# Reshaping a minibinder against a flavodoxin-like protein

A methionine stood out from one helix of the target, offering a flexible, oily side chain for aromatic rings to gather around. Nearby lay tryptophans, a phenylalanine and loops rich in serine and threonine. The target was a flavodoxin-like domain-containing protein from Lactobacillaceae, and its partner was a 69-residue helical minibinder. All structures, and all verdicts on whether a swap helped, hurt or preserved binding, came from computation rather than measurement.

Target sequence: MTSKTLVVYYSWSGTTKRAAQVIAAQAGADLVELTVAENTFPREMNATFETAQRQMATGNLPALTNSLPDLGQYTTLLVGGPVWGAKVATPVRRFLQQLTDYAGVVAPFYTDAGTPGDYQRDFAGLVSGPLVRTGLEAQPTLSPEQVTAWLAEIKN

Starting binder: SLEERLRELRRLLRDGDLDPDQFFNLFMQFNILVAEFRAESDEERAIERVREYEETVEEAYRKIWGEPF

Computed backbone of the complex, before any changes:
Amino acid sequence: MTSKTLVVYYSWSGTTKRAAQVIAAQAGADLVELTVAENTFPREMNATFETAQRQMATGNLPALTNSLPDLGQYTTLLVGGPVWGAKVATPVRRFLQQLTDYAGVVAPFYTDAGTPGDYQRDFAGLVSGPLVRTGLEAQPTLSPEQVTAWLAEIKN
Amino acid sequence: SLEERLRELRRLLRDGDLDPDQFFNLFMQFNILVAEFRAESDEERAIERVREYEETVEEAYRKIWGEPF
Repeated sequence: MTSKTLVVYYSWSGTTKRAAQVIAAQAGADLVELTVAENTFPREMNATFETAQRQMATGNLPALTNSLPDLGQYTTLLVGGPVWGAKVATPVRRFLQQLTDYAGVVAPFYTDAGTPGDYQRDFAGLVSGPLVRTGLEAQPTLSPEQVTAWLAEIKN
Repeated sequence: SLEERLRELRRLLRDGDLDPDQFFNLFMQFNILVAEFRAESDEERAIERVREYEETVEEAYRKIWGEPF
């Protein structure tokens, strides 16, 4: 099977999108953004927090509005999102919930303020079946060199 | 400790050059820890400490968006 990589990400305000673009360019990967309905997260910060907390607490995760390619063509999925409350953001949780028959390798990447918390463990617990590799904490200064090193690590 | 974790979050909020995603990450963790701190403390000291943390959040928000929280 020829190696092929897909970068899948959710970005709330653009920070994760920028990281995903660097990673996809370096990996020679296809790139897909996870999207949710426009009114899923309110603009007011307290309301946004309460919405995300309720989604996590109830498991009533937001529906995804994006299309996906056939995942079976990819040997590797790089799945990115912001760290929310030291955990995987709810749109990414929704994607992982649907990832039940994927046979390839999965690795997270995540954007934070130096506060990743339990993100890696939380991510791994949401994925049933596929092999979950060590993730990348994507800093704003993420370099192609850092991405190359990470990609080499997760191949093994 | 809980108070040490709150001090670190406050430092990141106060001293960081935060983008909106970074602020929201810290904001979520802050609200969770403050709720725990209130549950462990019951005196006027707890109220004063929480107010100081809330002021830090509001200042960080204003720095990013240029408007009151």

The binder's second helix made most of the contacts, with its hydrophobic residues facing target W12, M45, F49 and W84. Its polar residues reached the target's S13 to T15 and D112 to T115 segments. Each step applied its swaps to the best design so far, and residues below belong to the binder unless marked as the target's.

## 1. D21->E and Q22->E

D21 hydrogen-bonded to target S13 and T15, while Q22 bonded to the backbone of target D112 and touched A113. Making both glutamate left predicted affinity about unchanged, and the starting design was retained.

E21 reached further, to target W12, T16 and P82, whereas E22 lost the backbone bond. Gains and losses may have cancelled.

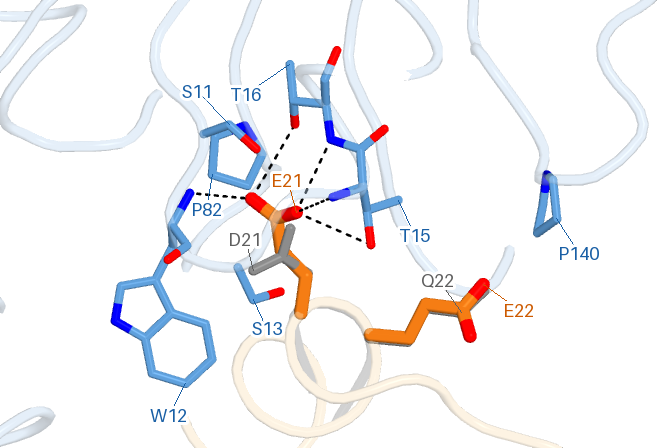
D21->E and Q22->E near target W12, S13, T15 and T16, with old side chains gray, new ones orange and target residues blue. Here and below, any dashes link polar atoms that lie close in one sampled model; the text follows the consensus of the predictions, so the two can differ.

## 2. F24->L, F37->L, S41->V and F69->M

F24 sat among target W12, M45, T48, F49 and W84, and the terminal F69 lay against target M45 and N46. F37 and S41 had no lasting target contact. The variant outperformed the start in silico and became the best design so far.

L24 kept the ring's partners except target T48, M69 made only glancing contact, and P20 now met target W12. Leucine may fit this hydrophobic hollow more comfortably, although no swap was tested alone.

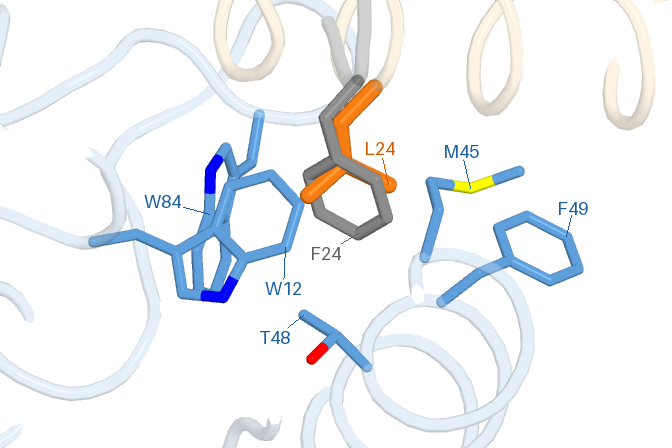
F24->L among target W12, M45, T48, F49 and W84.

## 3. Q22->E, N25->E, E36->R and M69->P

Q22 bonded to the backbone of target D112, and N25 to target G85, A86 and T115. E36 had no steady partner on the target, and M69 grazed target M45 and N46. Predicted affinity fell sharply, and the swaps were dropped.

No reliable bound arrangement emerged. Glutamate cannot donate hydrogen bonds as an amide does, and added negative charge near target D112 may have been repelled.

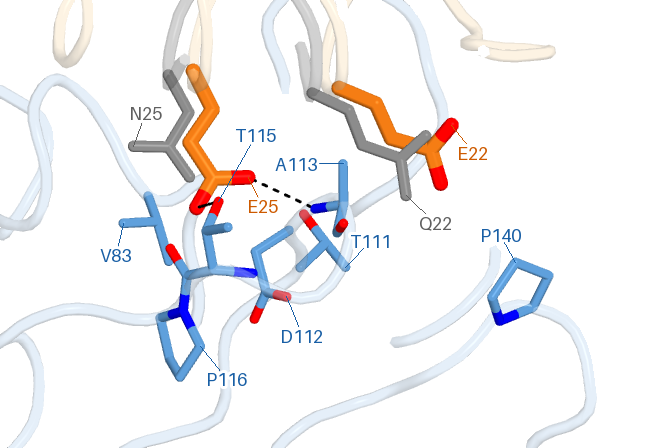
N25->E and Q22->E near target V83, D112, A113 and T115.

## 4. L24->F and Y61->F

L24 occupied the hollow by target W12 and W84, while Y61, on the third helix, rested on target M45. The calculation disfavored this pair, so it was set aside.

F24 regained target T48 and F61 still touched target M45, but P20 and D21 lost contact with target W12. The larger ring may have nudged the start of the helix, though removing the tyrosine hydroxyl could also have mattered.

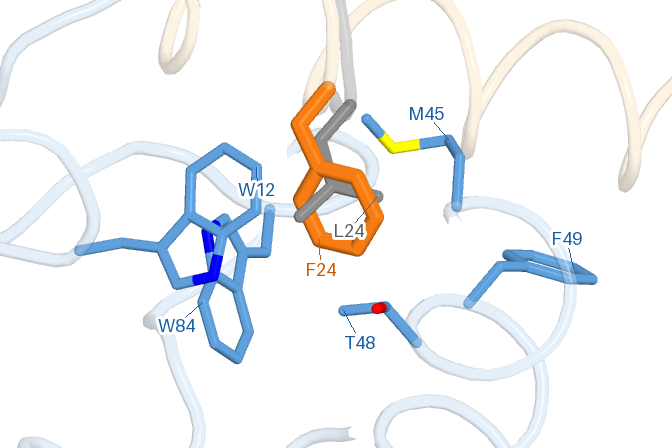
L24->F beside target W12, M45, T48, F49 and W84.

## 5. D21->L and F27->I

D21 hydrogen-bonded to target S13, and F27 lay across target M45 and F49. The resulting design was expected to be a much weaker binder and was discarded.

It could not be placed on the target with confidence. Leucine resembles aspartate in size but has no side-chain hydrogen bonds to offer, and isoleucine lacks a broad aromatic face. Either loss could have contributed.

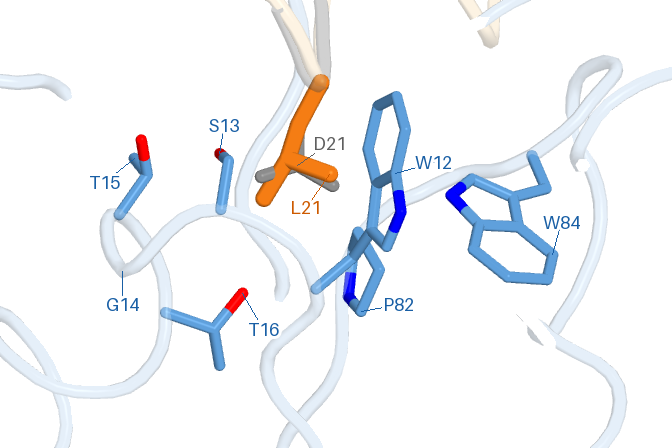
D21->L, overlaid on the earlier pose, near target S13, G14 and T15.

## 6. L26->K and Q29->R

L26 leaned on target A113 and T115, while Q29 touched target G85 and A86 and bonded to T115. These swaps were predicted to impair binding severely and were not kept.

The model gave no trustworthy complex. Long, positively charged side chains may have been hard to accommodate against these small, uncharged loop residues.

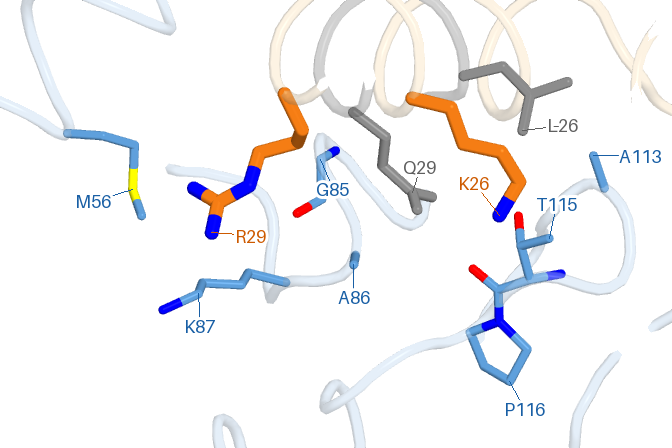
Q29->R and L26->K, overlaid on the earlier pose, near target G85, A86, A113 and T115.

## 7. D21->T, L24->F, N25->F and F27->W

D21 and N25 supplied hydrogen bonds to the target's loops, while L24 and F27 shared target M45 and F49. This combination underperformed badly in silico and was abandoned.

Its binding position was left uncertain. Three enlarged side chains plausibly crowded the interface just as polar contacts were being removed.

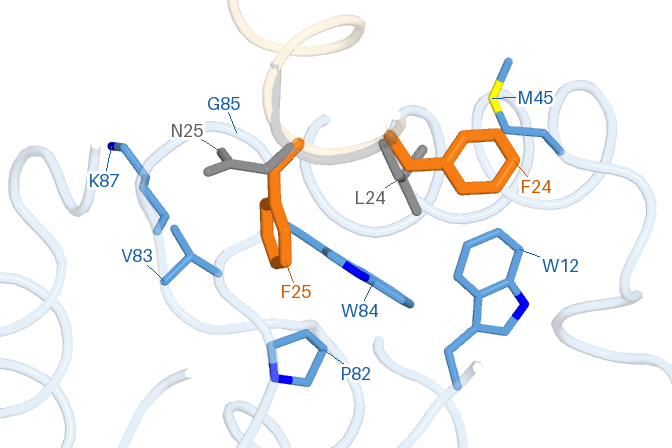
N25->F and L24->F, overlaid on the earlier pose, near target W12, M45, V83 and W84.

## 8. L12->A, L18->V, F23->I and M28->V

L12, on the first helix, touched target T115, and the loop residue L18 brushed target A113. F23 met target M45, and M28 covered target F49, W84 and G85. The calculation strongly disfavored the set, and none of it was carried forward.

No convincing complex was found. Every swap shrank a hydrophobic side chain, which may have loosened both the interface and the binder's own core.

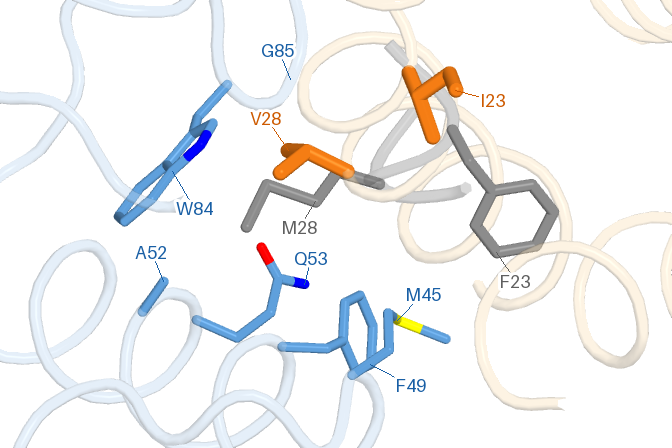
M28->V and F23->I, overlaid on the earlier pose, near target M45, F49 and W84.

## 9. D19->N and L26->V

D19, in the loop before the second helix, hydrogen-bonded to target T15, and L26 contacted target A113 and T115. Predicted binding held roughly steady, so the best design so far stayed in place.

N19 preserved the bond, V26 only skimmed leucine's former partners, and D21 gained bonds to target T15. In this setting, neither the charge at 19 nor the full bulk at 26 seemed essential.

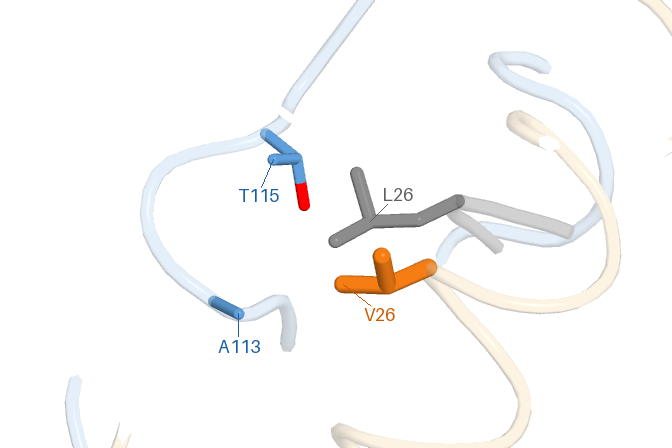
L26->V beside target A113 and T115.

## 10. L12->F, L24->A, L26->P and F27->L

L12 and L26 both touched target T115, while L24 and F27 covered the hydrophobic patch around target M45 and F49. A large decrease in predicted affinity ruled the variant out.

Its placement was too uncertain to read contacts from. Proline within a helix removes a backbone hydrogen bond and may have distorted this one, while alanine probably left the hollow underfilled.

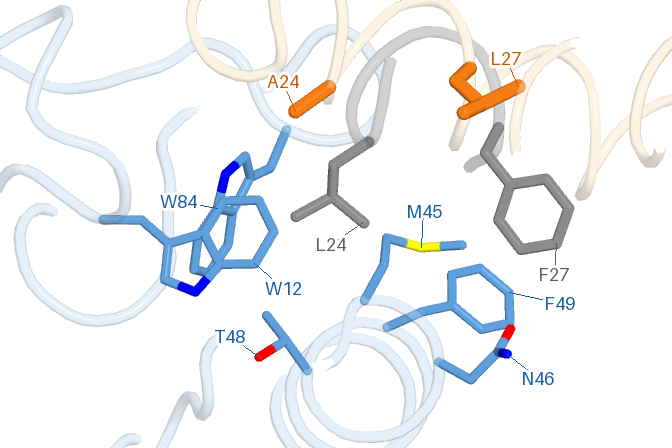
L24->A and F27->L, overlaid on the earlier pose, near target W12, M45, F49 and W84.

## 11. N25->Q and E58->S

N25 touched target V83 and bonded to target T115 and the backbone of G85 and A86. E58, on the third helix, made no regular target contact. Predicted affinity increased, and both swaps were carried forward.

Q25 bonded instead to the backbone of target T111 and A113, lying against V83 and D112. D19 gained a salt bridge to target R18 and D21 a bond to the backbone of target G14, although Q22 lost its backbone bond. The extra methylene may have brought the amide to better partners, but a contribution from S58 could not be excluded.

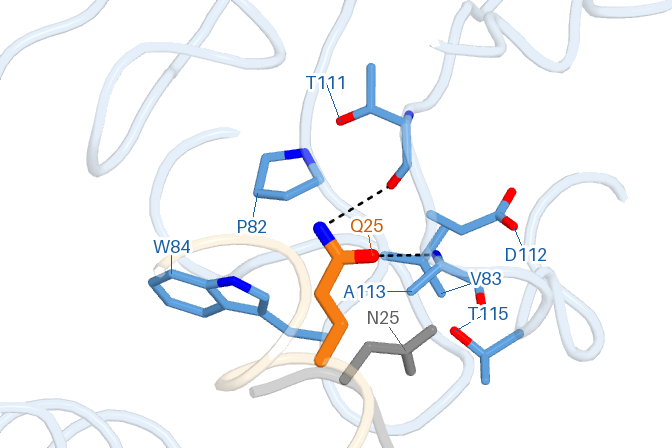
N25->Q among target V83, T111, D112, A113 and T115.

## 12. P20->L and F27->Y

P20, at the start of the second helix, lightly touched target W12 and S13, and F27 spanned target M45 and F49. The pair underperformed in silico and was not adopted.

L20 reached target W12, R43 and M45, while Y27 bonded to target N46 and kept F49 but left M45. The new contacts may not have repaid the loss of ring packing on that methionine, or of proline's rigidity.

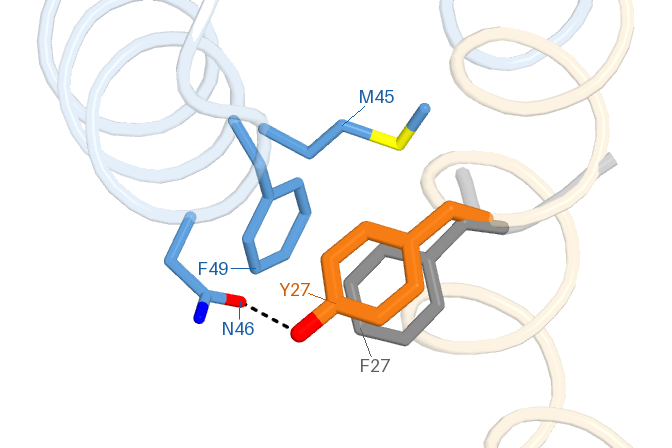
F27->Y beside target M45, N46 and F49.

## 13. F27->V and W65->E

F27 and the third helix's W65 both pressed against target M45, with F27 also meeting target F49. The variant was expected to bind far more weakly and was rejected.

No dependable pose was obtained. Trading two aromatic rings for a short branch and a charge probably stripped hydrophobic cover from the target methionine.

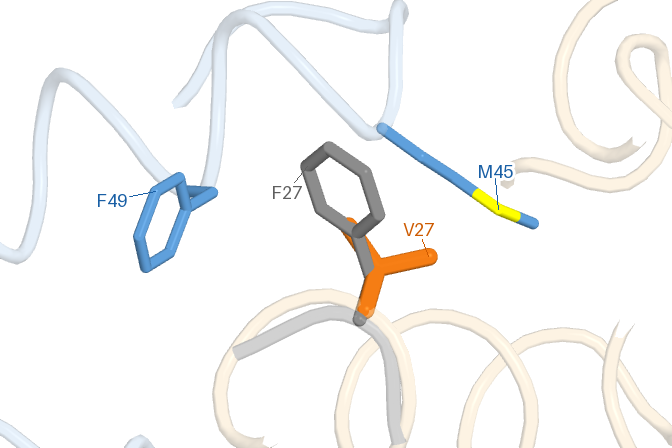
F27->V beside target M45 and F49.

## 14. P20->L, F27->V, M28->Y and W65->T

P20 grazed target W12 and S13, F27 and W65 flanked target M45, and M28 lay on target F49 and W84. Together the swaps were heavily disfavored by the calculation and went no further.

The bound geometry was unresolved. As in step 13, the rings at 27 and 65 were both gone, suggesting a shared cause, and a rigid tyrosine at 28 may have added crowding.

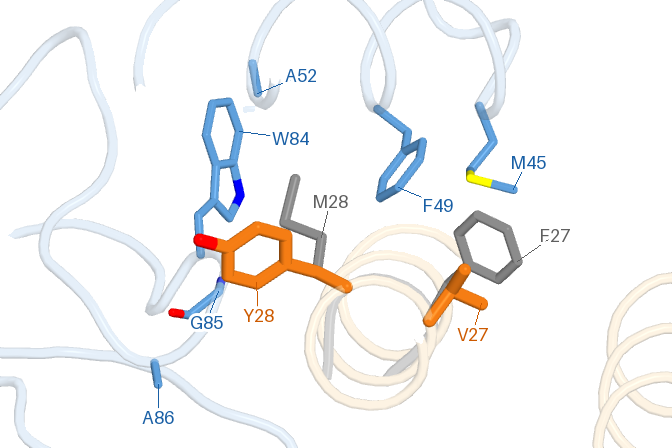
M28->Y and F27->V, overlaid on the earlier pose, near target M45, F49 and W84.

## 15. D21->E and F27->L

D21 now bonded to the backbone of target S13, G14 and T15 and to that segment's hydroxyls. F27 still bridged target M45 and F49. Predicted affinity dropped steeply, so both original residues stayed.

E21 touched target W12 and P82 without hydrogen bonding, L27 kept only target F49, and Q25 lost target V83. Because glutamate had been tolerated in step 1, the damage may have come from L27, or from E21 fitting poorly after the intervening swaps.

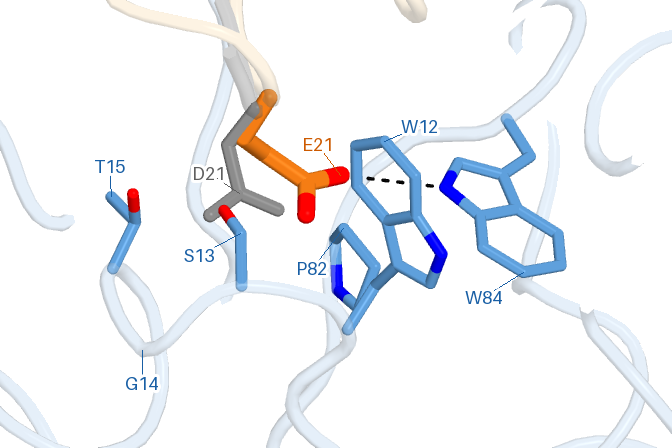
D21->E near target W12, S13, G14, T15 and P82.

## 16. A35->G and D42->G

A35 lay in the second helix and D42 in the following loop, neither in steady contact with the target. The two glycines were predicted to improve binding and joined the best design so far.

Neither engaged the target, so the contacts did not explain the gain. A subtle change in backbone shape or flexibility was one possibility.

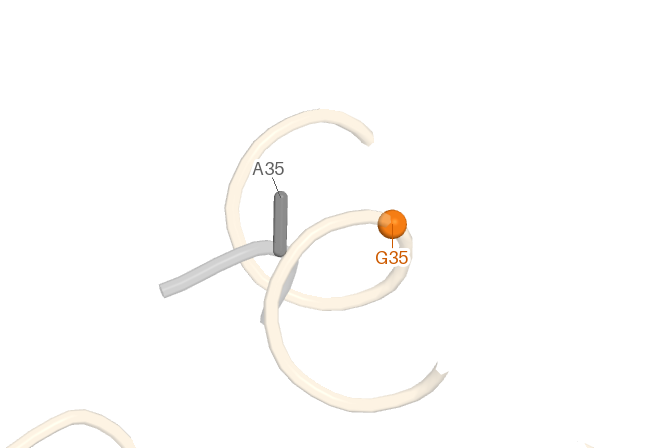
A35->G, with no target residue close enough to be drawn.

## 17. L24->M and E36->R

L24 nestled among target W12, M45, T48 and W84, whereas E36 had no consistent target contact. This design underperformed by a wide margin in silico and was dropped.

M24 kept the same neighbors and R36 found none on the target. Elsewhere, D21 lost target W12, and target R43 lost both its contact with W65 and a salt bridge with E67. Methionine may have shifted the binder, but the charge reversal at 36, also present in step 3, was equally suspect.

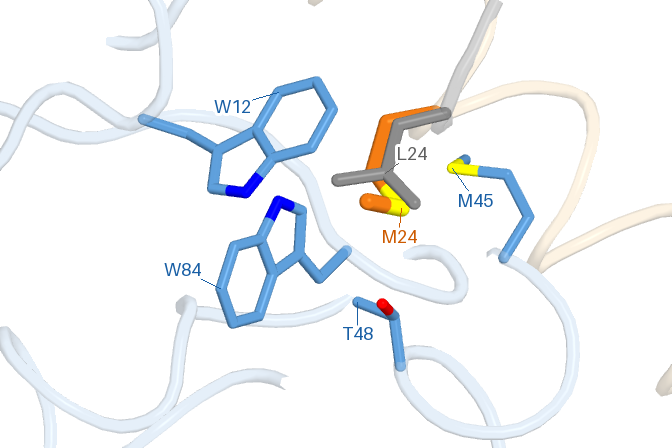
L24->M among target W12, M45, T48 and W84.

## 18. L12->V, F27->I, Q29->N and N31->G

L12 brushed target A113 and T115, and Q29 skimmed target G85 and A86. F27 covered target M45, N46 and F49, sharing the last with N31. Predicted affinity decreased, and the swaps were left out.

V12 and G31 had no lasting target contact, I27 held only target F49, and N29 met target T115. I32 also lost target F49. Thinner coverage of the hydrophobic patch probably outweighed gains such as a bond from Y61 to target E44.

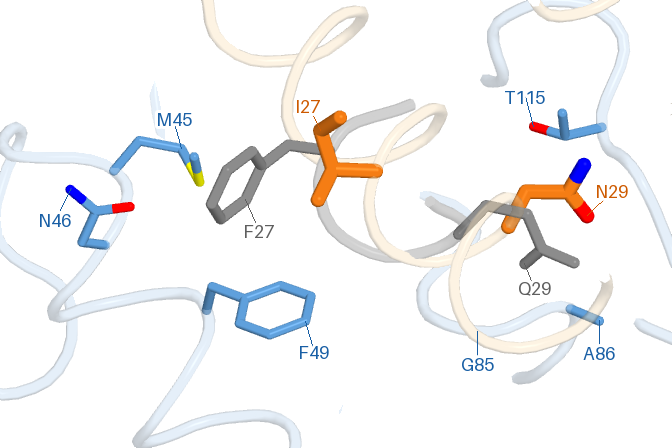
F27->I and Q29->N near target M45, N46, F49, G85 and T115.

## The final design and what the target wants

The best design overall came from step 16 and was expected to be a much stronger binder than the start. It carried F24->L, F37->L, S41->V and F69->M from step 2, N25->Q and E58->S from step 11, and A35->G and D42->G.

Final binder: SLEERLRELRRLLRDGDLDPDQFLQLFMQFNILVGELRAEVGEERAIERVREYEETVSEAYRKIWGEPM

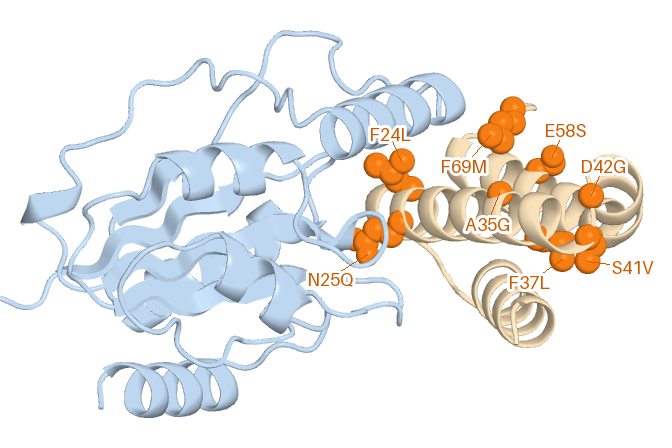
The whole final complex, with the target pale blue, the binder pale orange and side chains that differ from the start as orange spheres.

The predictions favored a helix that combined close hydrophobic packing with well-placed hydrogen bonds. In the confidently modelled final interface, leucine at 24 filled the hollow by target W12 and W84, phenylalanine at 27 spanned target M45 and F49, and methionine at 28 lay against target F49 and W84. The rings of F23, Y61 and W65 surrounded target M45.

On the polar side, the predictions favored aspartate at 21, whose carboxylate accepted bonds from target S13 to T15, and glutamine at 25, which reached the backbone of target T111 and A113. D19 and E67 paired with target R18 and R43, respectively.

The clearest thing to avoid was replacing F27, since every variant that did so was disfavored. Variants that put a hydrophobic residue at 21, charge at 25, 26 or 29, proline at 26 or arginine at 36, or that replaced M28 or W65, also fared poorly in silico. Because swaps always came in groups, these preferences remained inferences about each position.